A helical methionine sits in the middle of this site on the target, a DUF2059 domain-containing protein, where aromatic side chains from two loops of the starting nanobody meet. Around it lie other hydrophobic residues and patches of both charges. All structures and binding effects here are model predictions, so please don't take them as experimental findings.

Target sequence: MPRIQKLLLPLLFTAALAACDQKPTREEQILANLPLQEAYDHNIERMAALLTRTHPQLDAATISNVLRKHLTVEDQRQDLYKLYSEKNFSDAEFATIVAATHDPAKAKALEQTEEGKRLSDKLTGLMRETARDKKVQALAEQRMQQVEQELEKLEKPGA

Starting nanobody: QVQLQESGGGTVQPGGSLKLSCSAAPEDDVIIYLMGWFRQAPGQEREFVAGIRRSGTRTYYADSVKGRFTISRDNAMNAVYLQMNSVKAEDTAVYYCAAIGPFLLWLDPDDYIYWGQGTQVTVSS

The two are predicted to dock like this:
């Protein structure tokens, strides 16, 4: 499945840009138009479900709470700013992504086009480049060490 | 993407032993957080069996295999092994090697879990 659809959770509302003469920054456009909280909650929930396999004495809600302490929505916001930055996506490309985010029918139709396939491949490529960055990997490992240490305390008697 | 090659499956008698092997091709620079094994019996969901951290020595086991199965790794071979001892009929399943990349908030979990093709283990008299 193309990643554009995975990141394009339904949003029924667009923030109004009333009373401002200034062009919104890309970061402001990201916050107004991409479903940050919903995507964050979804990813935390999926990570917690995976960790219930390696920590069967803990339930998913407990693991989710530990994850949220160490992998914050602010962390995801910063990652999205970099991923969807003007360096990576032109204004036209970003507008296409936003339109697909707000309309599931447009998202589905876009996936059938050459442009939609190109954008999906571009997004996938950017994610892979970021995931291979050694500083990104070191930070992810550090955060997961903190998560694991806390989960281990909760599994031990007297925790 | 991470390419996983499994070996060692087959038929074994109850109470016997079997060793599964899995190697990850080093073509990608993606750091693996955890490698391990899942299994799926017919009509059942895929369940976790054992895992080992790529850093340190931390290991994880499902309760159903604790004390009977041992996971180990060989960093020089970029490989993990599952030593299955005292096997039971309930251990019959397709065993899948898995590699889990770093947890990154912008990735769907399906995009950082890599799966092998599976190897059949059959415990029968």
């Amino acid at each position: 499945m193309p990643r554009i659809q995975k990141l394009l959770l339904p949003l029924l509302f667009t923030a109004a840009l009333a009373a401002c003469d200034q062009k919104p920054t890309r970061e402001e456009q990201i916050l107004a138009n991409l479903p940050l909280q919903e995507a964050y909650d979804h990813n935390i929930e999926r990570m917690a479900a995976l960790l219930t396999r390696t920590h069967p004495q803990l339930d998913a809600a407990t693991i989710s709470n530990v994850l949220r302490k160490h992998l914050t929505v602010e962390d995801q916001r910063q990652d999205l700013y970099k991923l969807y930055s003007e360096k990576n996506f032109s204004d036209a490309e970003f507008a296409t992504i936003v339109a697909a985010t707000h309309d599931p029918a447009k998202a589905k139709a876009l996936e059938q086009t050459e442009e939609g396939k190109r954008l999906s491949d571009k997004l996938t490529g950017l994610m892979r480049e970021t995931a291979r960055d050694k500083k990104v990997q070191a930070l992810a490992e550090q955060r997961m060490q903190q998560v694991e240490q806390e989960l281990e305390k909760l599994e031990k008697p007297g925790a | 993407q991470v390419q996983l090659q499994e070996s060692g499956g087959g038929t074994v008698q109850p109470g016997g032993s079997l060793k599964l092997s899995c190697s990850a091709a080093p073509e990608d620079d993606v750091i693996i957080y955890l490698m391990g094994w899942f299994r799926q019996a017919p009509g059942q969901e895929r369940e976790f069996v054992a895992g080992i951290r790529r850093s340190g020595t931390r290991t994880y086991y499902a309760d159903s295999v604790k004390g009977r199965f041992t996971i180990s790794r060989d960093n020089a071979m970029n490989a993990v092994y599952l030593q299955m001892n005292s096997v039971k009929a309930e251990d019959t399943a397709v065993y899948y090697c898995a590699a889990i990349g770093p947890f990154l908030l912008w990735l769907d979990p399906d995009d950082y879990i890599y799966w092998g093709q599976g190897t059949q283990v059959t415990v029968s008299s």

Numbering runs sequentially along each chain, not by an antibody scheme. Every swap is in the binder and is made on the template, meaning the best design so far.

Step 1 puts arginine in place of Ser55 in CDR2 and leucine in place of Gly101 in CDR3. The serine hydrogen-bonds to target Glu141, while the glycine has no steady partner. Against the target, this variant is predicted to perform better than the starting design, and it becomes the template. Arg55 lies against Glu141 and forms a salt bridge with it, Leu101 makes no lasting contact, and binder Glu27 and Arg58 gain salt bridges to target Arg132 and Glu155, respectively. Better charge pairing is a plausible reason, but the two swaps can't be credited separately.

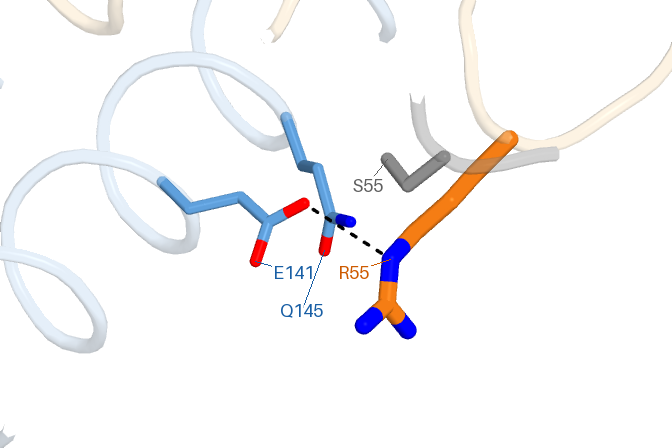
Arginine in place of Ser55 beside target Glu141 and Gln145, with the old side chain gray, the new one orange and target residues blue. Each close-up shows one of several predicted models, with close polar atoms joined by dashes; the discussion ignores those that don't recur across predictions.

Step 2 tries isoleucine in place of Tyr112, a CDR3 residue resting on target Met47. In the model, the variant engages the target about as strongly as the template does, so the template stays. The isoleucine has no steady contact, which suggests that the tyrosine's touch on Met47 adds little.

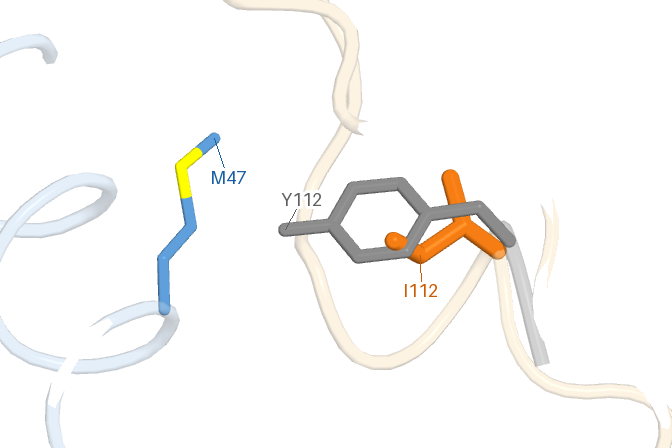
Isoleucine in place of Tyr112, with target Met47.

Step 3 puts histidine in place of Val30, which grazes target Gln137 from CDR1. Predicted affinity comes out flat, and the swap is not kept. Histidine only brushes target Arg132 and Gln137, while binder Glu27 and Asp29 lose their salt bridges to target Arg132 and Lys134. Those pairs may be worth little, as is common where water competes for the charges.

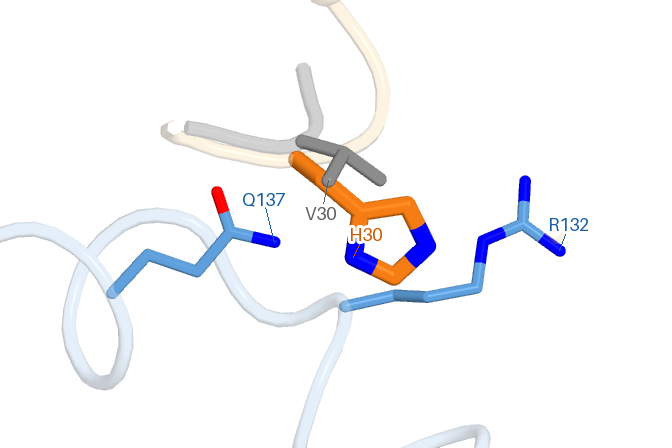
Histidine in place of Val30, near target Arg132 and Gln137.

Step 4 is tryptophan in place of Phe103, the CDR3 ring nestled among target Met47, Leu50, Leu51, Leu67 and the central methionine, Met144. The variant is predicted to perform worse than the template and is dropped. Tryptophan keeps both methionines but trades the three leucines for target Asn43, Ile44 and Leu71, and binder Leu105 comes off target Tyr40. The larger ring probably can't settle into the same hydrophobic hollow.

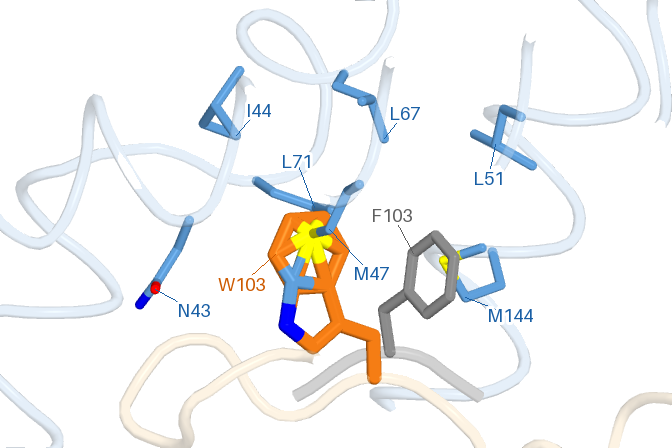
Tryptophan in place of Phe103, among target Asn43, Ile44, Met47, Leu51, Leu67, Leu71 and Met144.

Step 5 puts alanine in place of Leu105 in CDR3. The leucine touches target Tyr40, Leu71, Asp75 and Gln76, and its backbone hydrogen-bonds to target Asn43. The modelled variant engages the target more strongly than the template does, and it is carried forward. Alanine retains only Tyr40 and the backbone bond, but binder Leu104 now reaches target Val136, binder Trp106 reaches target Gln76, and binder Arg53 pairs with target Glu148. Although binder Leu107 and Ile113 lose some packing, the smaller side chain may let the loop seat better overall.

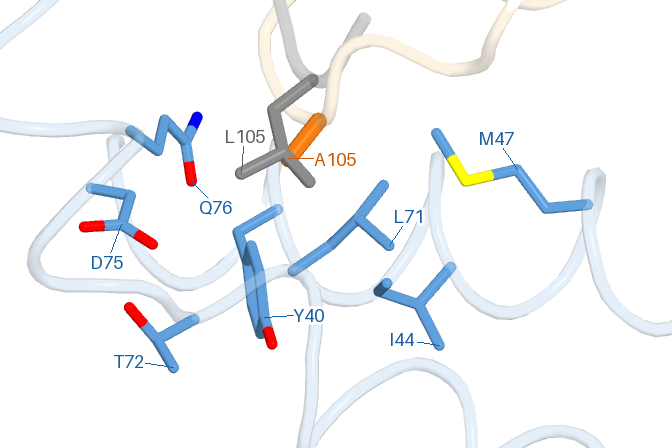
Alanine in place of Leu105, with target residues including Tyr40, Leu71, Asp75 and Gln76.

Step 6 combines threonine in place of Ile31 with methionine in place of Phe103. Ile31, in CDR1, leans on target Gln137 and Glu141 and bonds to Gln137 through its backbone, while Phe103 occupies its hydrophobic hollow. Predicted affinity goes down, so neither swap stays. Threonine adds a hydrogen bond to Gln137 but gives up the packing, and methionine keeps the ring's partners except Leu67. Thinner packing at either position could be responsible.

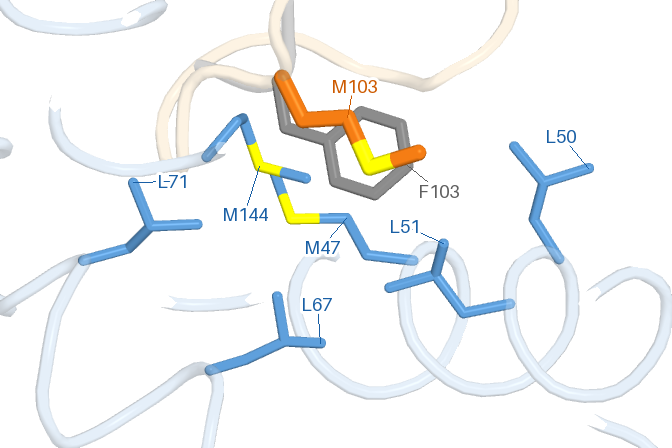
Methionine in place of Phe103, among target Met47, Leu50, Leu51, Leu67, Leu71 and Met144.

Step 7 tries glycine in place of Trp106. This CDR3 side chain contacts target Gln76, Asp79, Leu80, Met127, Thr130 and Ala131, with a hydrogen bond to Asp79. Against the target, the variant is computed to perform worse than the template, which stands. Glycine merely skims target Asn43, Gln76 and Asp79, and binder Ala105 leaves target Tyr40. The likely cost is the loss of a broad packing surface, perhaps along with a floppier loop.

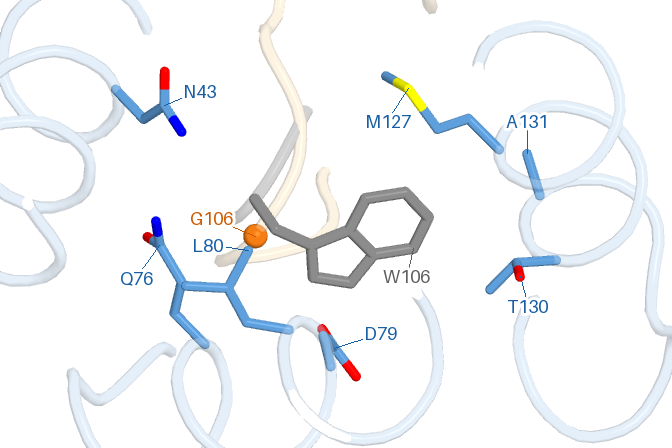
Glycine in place of Trp106, with target Asn43, Gln76, Asp79, Leu80, Met127, Thr130 and Ala131.

Step 8 puts valine in place of Tyr60, a CDR2 residue that lies against target Thr54 and His55 and hydrogen-bonds to target Glu148. The variant is predicted to engage the target far less strongly than the template does, and it is set aside. Valine reaches only Thr54. The salt bridge from binder Arg53 to Glu148 also goes, as does the bond from binder Trp106 to target Asp79. A short, branched side chain presumably can't fill the ring's space or support the surrounding contacts.

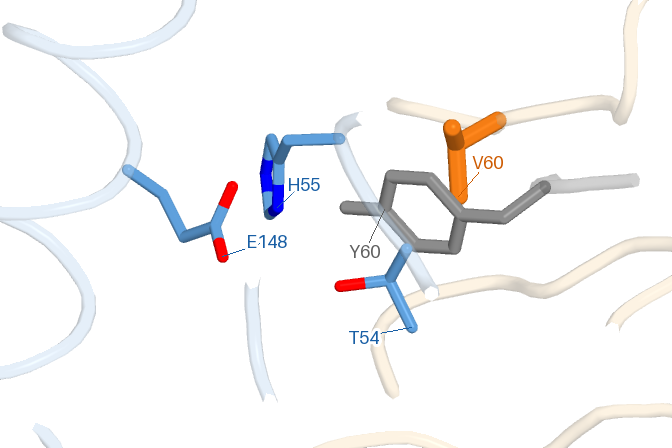
Valine in place of Tyr60, beside target Thr54, His55 and Glu148.

Step 9 is aspartate in place of Gly56, a CDR2 position with no steady target contact. Computed affinity is essentially unchanged, and so the template keeps its glycine. Aspartate finds no partner either. Binder Arg58 gains packing against target Glu152, while binder Arg55 loses its bridge to target Glu141 and binder Tyr60 leaves target His55, suggesting that neither lost contact is essential.

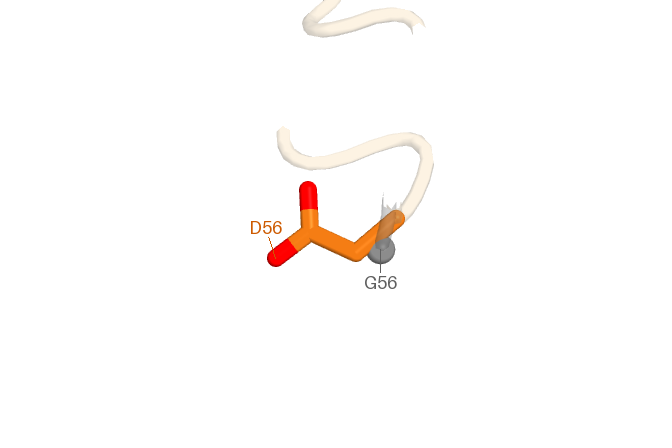
Aspartate in place of Gly56, with no target residue near enough to draw.

Step 10 puts asparagine in place of Leu104, which sits in CDR3 against target Ala131, Val136 and Ala140. The variant is predicted to perform on par with the template and is not adopted. Asparagine turns to target Gln76, while binder Leu101 takes up Ala131 and the backbone of binder Leu107 bonds to target Asn43, so the loop may be compensating. Binder Tyr60 also loses its bond to target Glu148, a hint that its ring matters more than its hydroxyl.

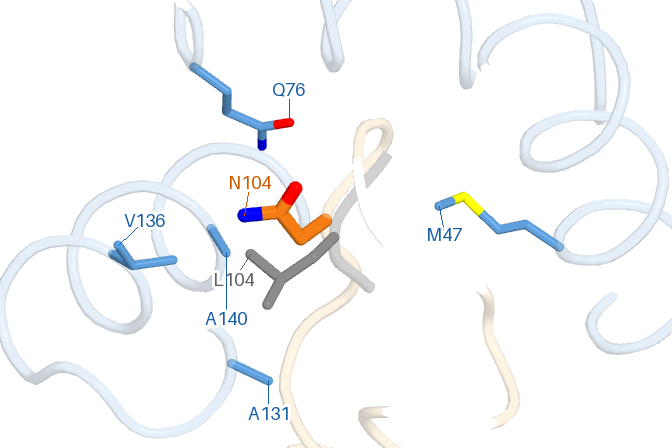
Asparagine in place of Leu104, with target Met47, Gln76, Ala131, Val136 and Ala140.

Step 11 pairs lysine in place of Arg58 with glycine in place of Trp106. Arg58, in CDR2, forms salt bridges with target Glu152 and Glu155, and Trp106 spans the target surface from Gln76 across to Ala131. In the model, this variant engages the target far less strongly than the template does, and it is discarded. Lysine hardly reaches Glu152, glycine just grazes target Met127, and binder Ala105 loses both target Tyr40 and Asn43. The drop exceeds that for glycine alone, which suggests that arginine's broad charged group serves the two glutamates better than lysine does, at least with the tryptophan gone.

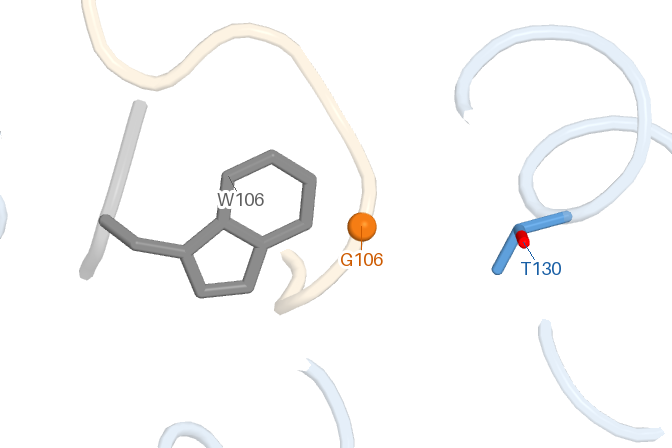
Glycine in place of Trp106 near target Thr130, with the old binder laid onto the new pose.

Step 12 tries glutamate in place of Asp108, a CDR3 residue salt-bridged to target Arg46. Expected affinity stays about level, and the aspartate remains. Glutamate makes only glancing contact with target Asn43 and Arg46, and binder Trp106 slips off target Leu80. This bridge seems dispensable, possibly because neighbouring binder aspartates keep the loop acidic.

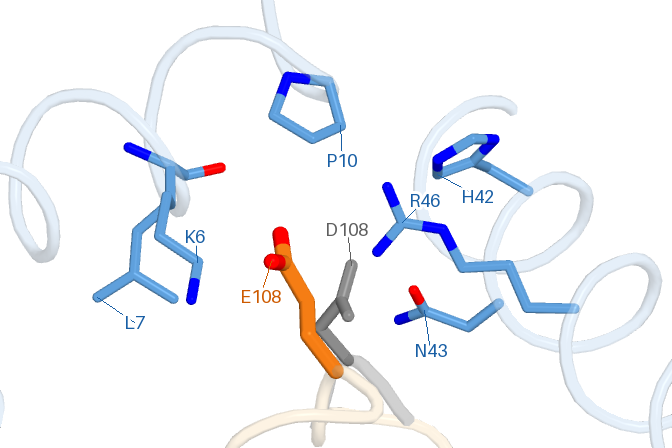
Glutamate in place of Asp108, with target residues including Lys6, His42, Asn43 and Arg46.

Step 13 puts leucine in place of Pro109, which rests against target Arg46 from CDR3. Against the target, the variant is predicted to perform better than the template, and it takes over that role. Leucine keeps Arg46 and adds target Leu50. Binder Leu101, Leu104 and Trp106 gain contacts with target Ala131, Gln76 and Leu36, respectively, although binder Tyr60 loses its bond to target Glu148 and Trp106 leaves target Asp79. Longer hydrophobic reach probably helps, and so might releasing proline's backbone constraint.

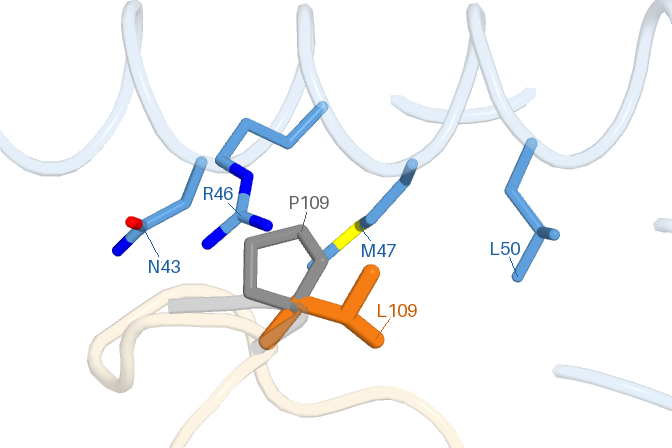
Leucine in place of Pro109, beside target Asn43, Arg46, Met47 and Leu50.

Step 14 brings proline in place of Tyr33 and tyrosine in place of Phe103. Tyr33, in CDR1, lies on target Met144 and Glu148 and hydrogen-bonds to the latter, while Phe103 touches target Met47, Leu50, Leu51 and Met144. The variant is computed to engage the target far less strongly than the template does, and both swaps are left behind. The binder can't be placed reliably, so there are no contacts to explain this. Proline might distort CDR1, or the new hydroxyl might sit poorly among hydrophobic residues.

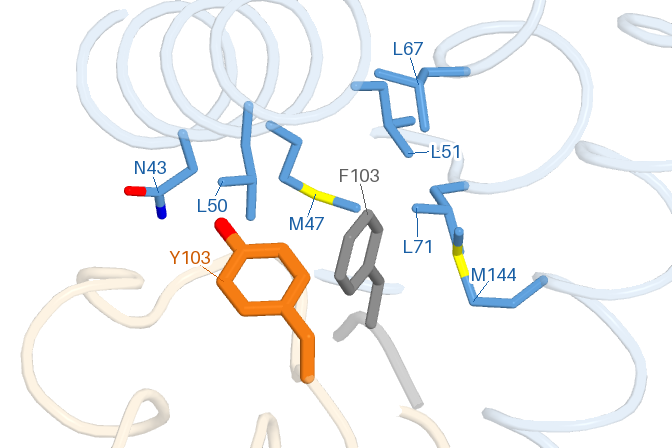
Tyrosine in place of Phe103, with target residues including Met47, Leu50, Leu51 and Met144.

Step 15 is glycine in place of Thr57, a CDR2 residue without a lasting target contact. Predicted affinity is flat, leaving the template as it is. Glycine has no partner either, though binder Arg55 picks up target Gln145 and binder Ala105 picks up target Leu71. The threonine side chain appears to contribute little.

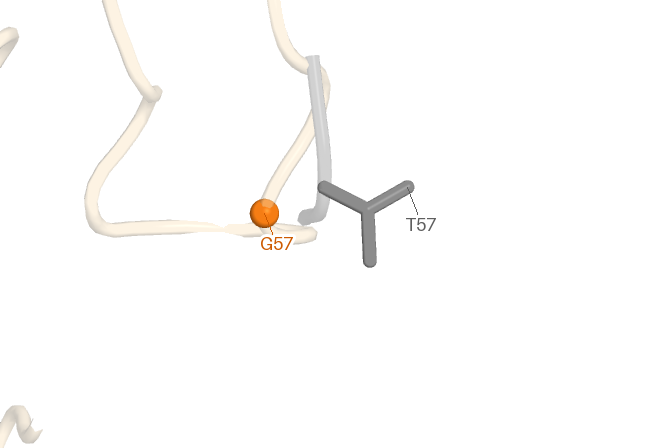
Glycine in place of Thr57, with no target residue close enough to show.

Step 16 puts phenylalanine in place of Trp106, which now contacts target Leu36, Val73, Gln76 and Leu80 and hydrogen-bonds to the backbone of Val73. The variant is predicted to perform far worse than the template and is not kept. Phenylalanine sits against target Asp79 and Thr130 instead, and binder Leu101 and Leu104 lose target Ala131 and Gln76. Since glycine also falls short here, the position probably needs tryptophan's particular shape, and perhaps its ring NH.

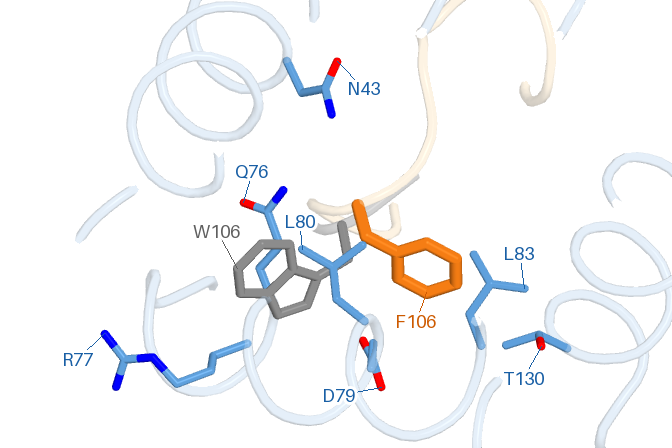
Phenylalanine in place of Trp106, with target residues including Gln76, Asp79, Leu80 and Thr130.

The best design overall is the template from step 13, with arginine in place of Ser55, leucine in place of Gly101, alanine in place of Leu105 and leucine in place of Pro109. It is predicted to bind far better than the starting nanobody, and its interface is modelled with confidence.

Final sequence: QVQLQESGGGTVQPGGSLKLSCSAAPEDDVIIYLMGWFRQAPGQEREFVAGIRRRGTRTYYADSVKGRFTISRDNAMNAVYLQMNSVKAEDTAVYYCAAILPFLAWLDLDDYIYWGQGTQVTVSS

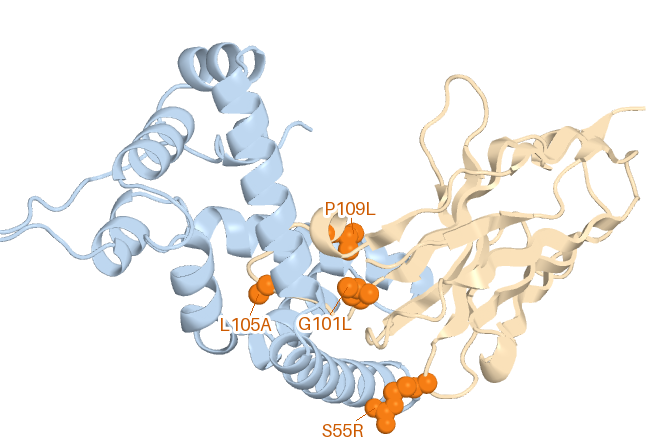
The final complex, with the target pale blue, the binder pale orange and side chains that differ from the start as orange spheres.

For this target, the predictions favor a binder built around three aromatics: Phe103 in the hollow formed by target Met47, Leu50, Leu51 and Met144, Trp106 beside target Gln76 and Leu80, and Tyr60 against target Thr54. In CDR3 they also favor a small side chain at 105, with its backbone bonded to target Asn43, and a leucine at 109 that reaches target Leu50.

The preferred design faces the target's acidic stretch from Glu141 to Glu155 with arginines at binder positions 53, 55 and 58, and meets target Arg3, Lys6 and Arg46 with CDR3 aspartates, although some individual salt bridges look expendable. Binder positions 30, 56, 57, 104, 108 and 112 tolerate the swaps tried without a predicted gain. Avoid shrinking binder Tyr60 or Trp106 or enlarging Phe103, and be cautious with binder Ile31, Tyr33 and Arg58, whose swaps appear only in pairs that lower predicted binding.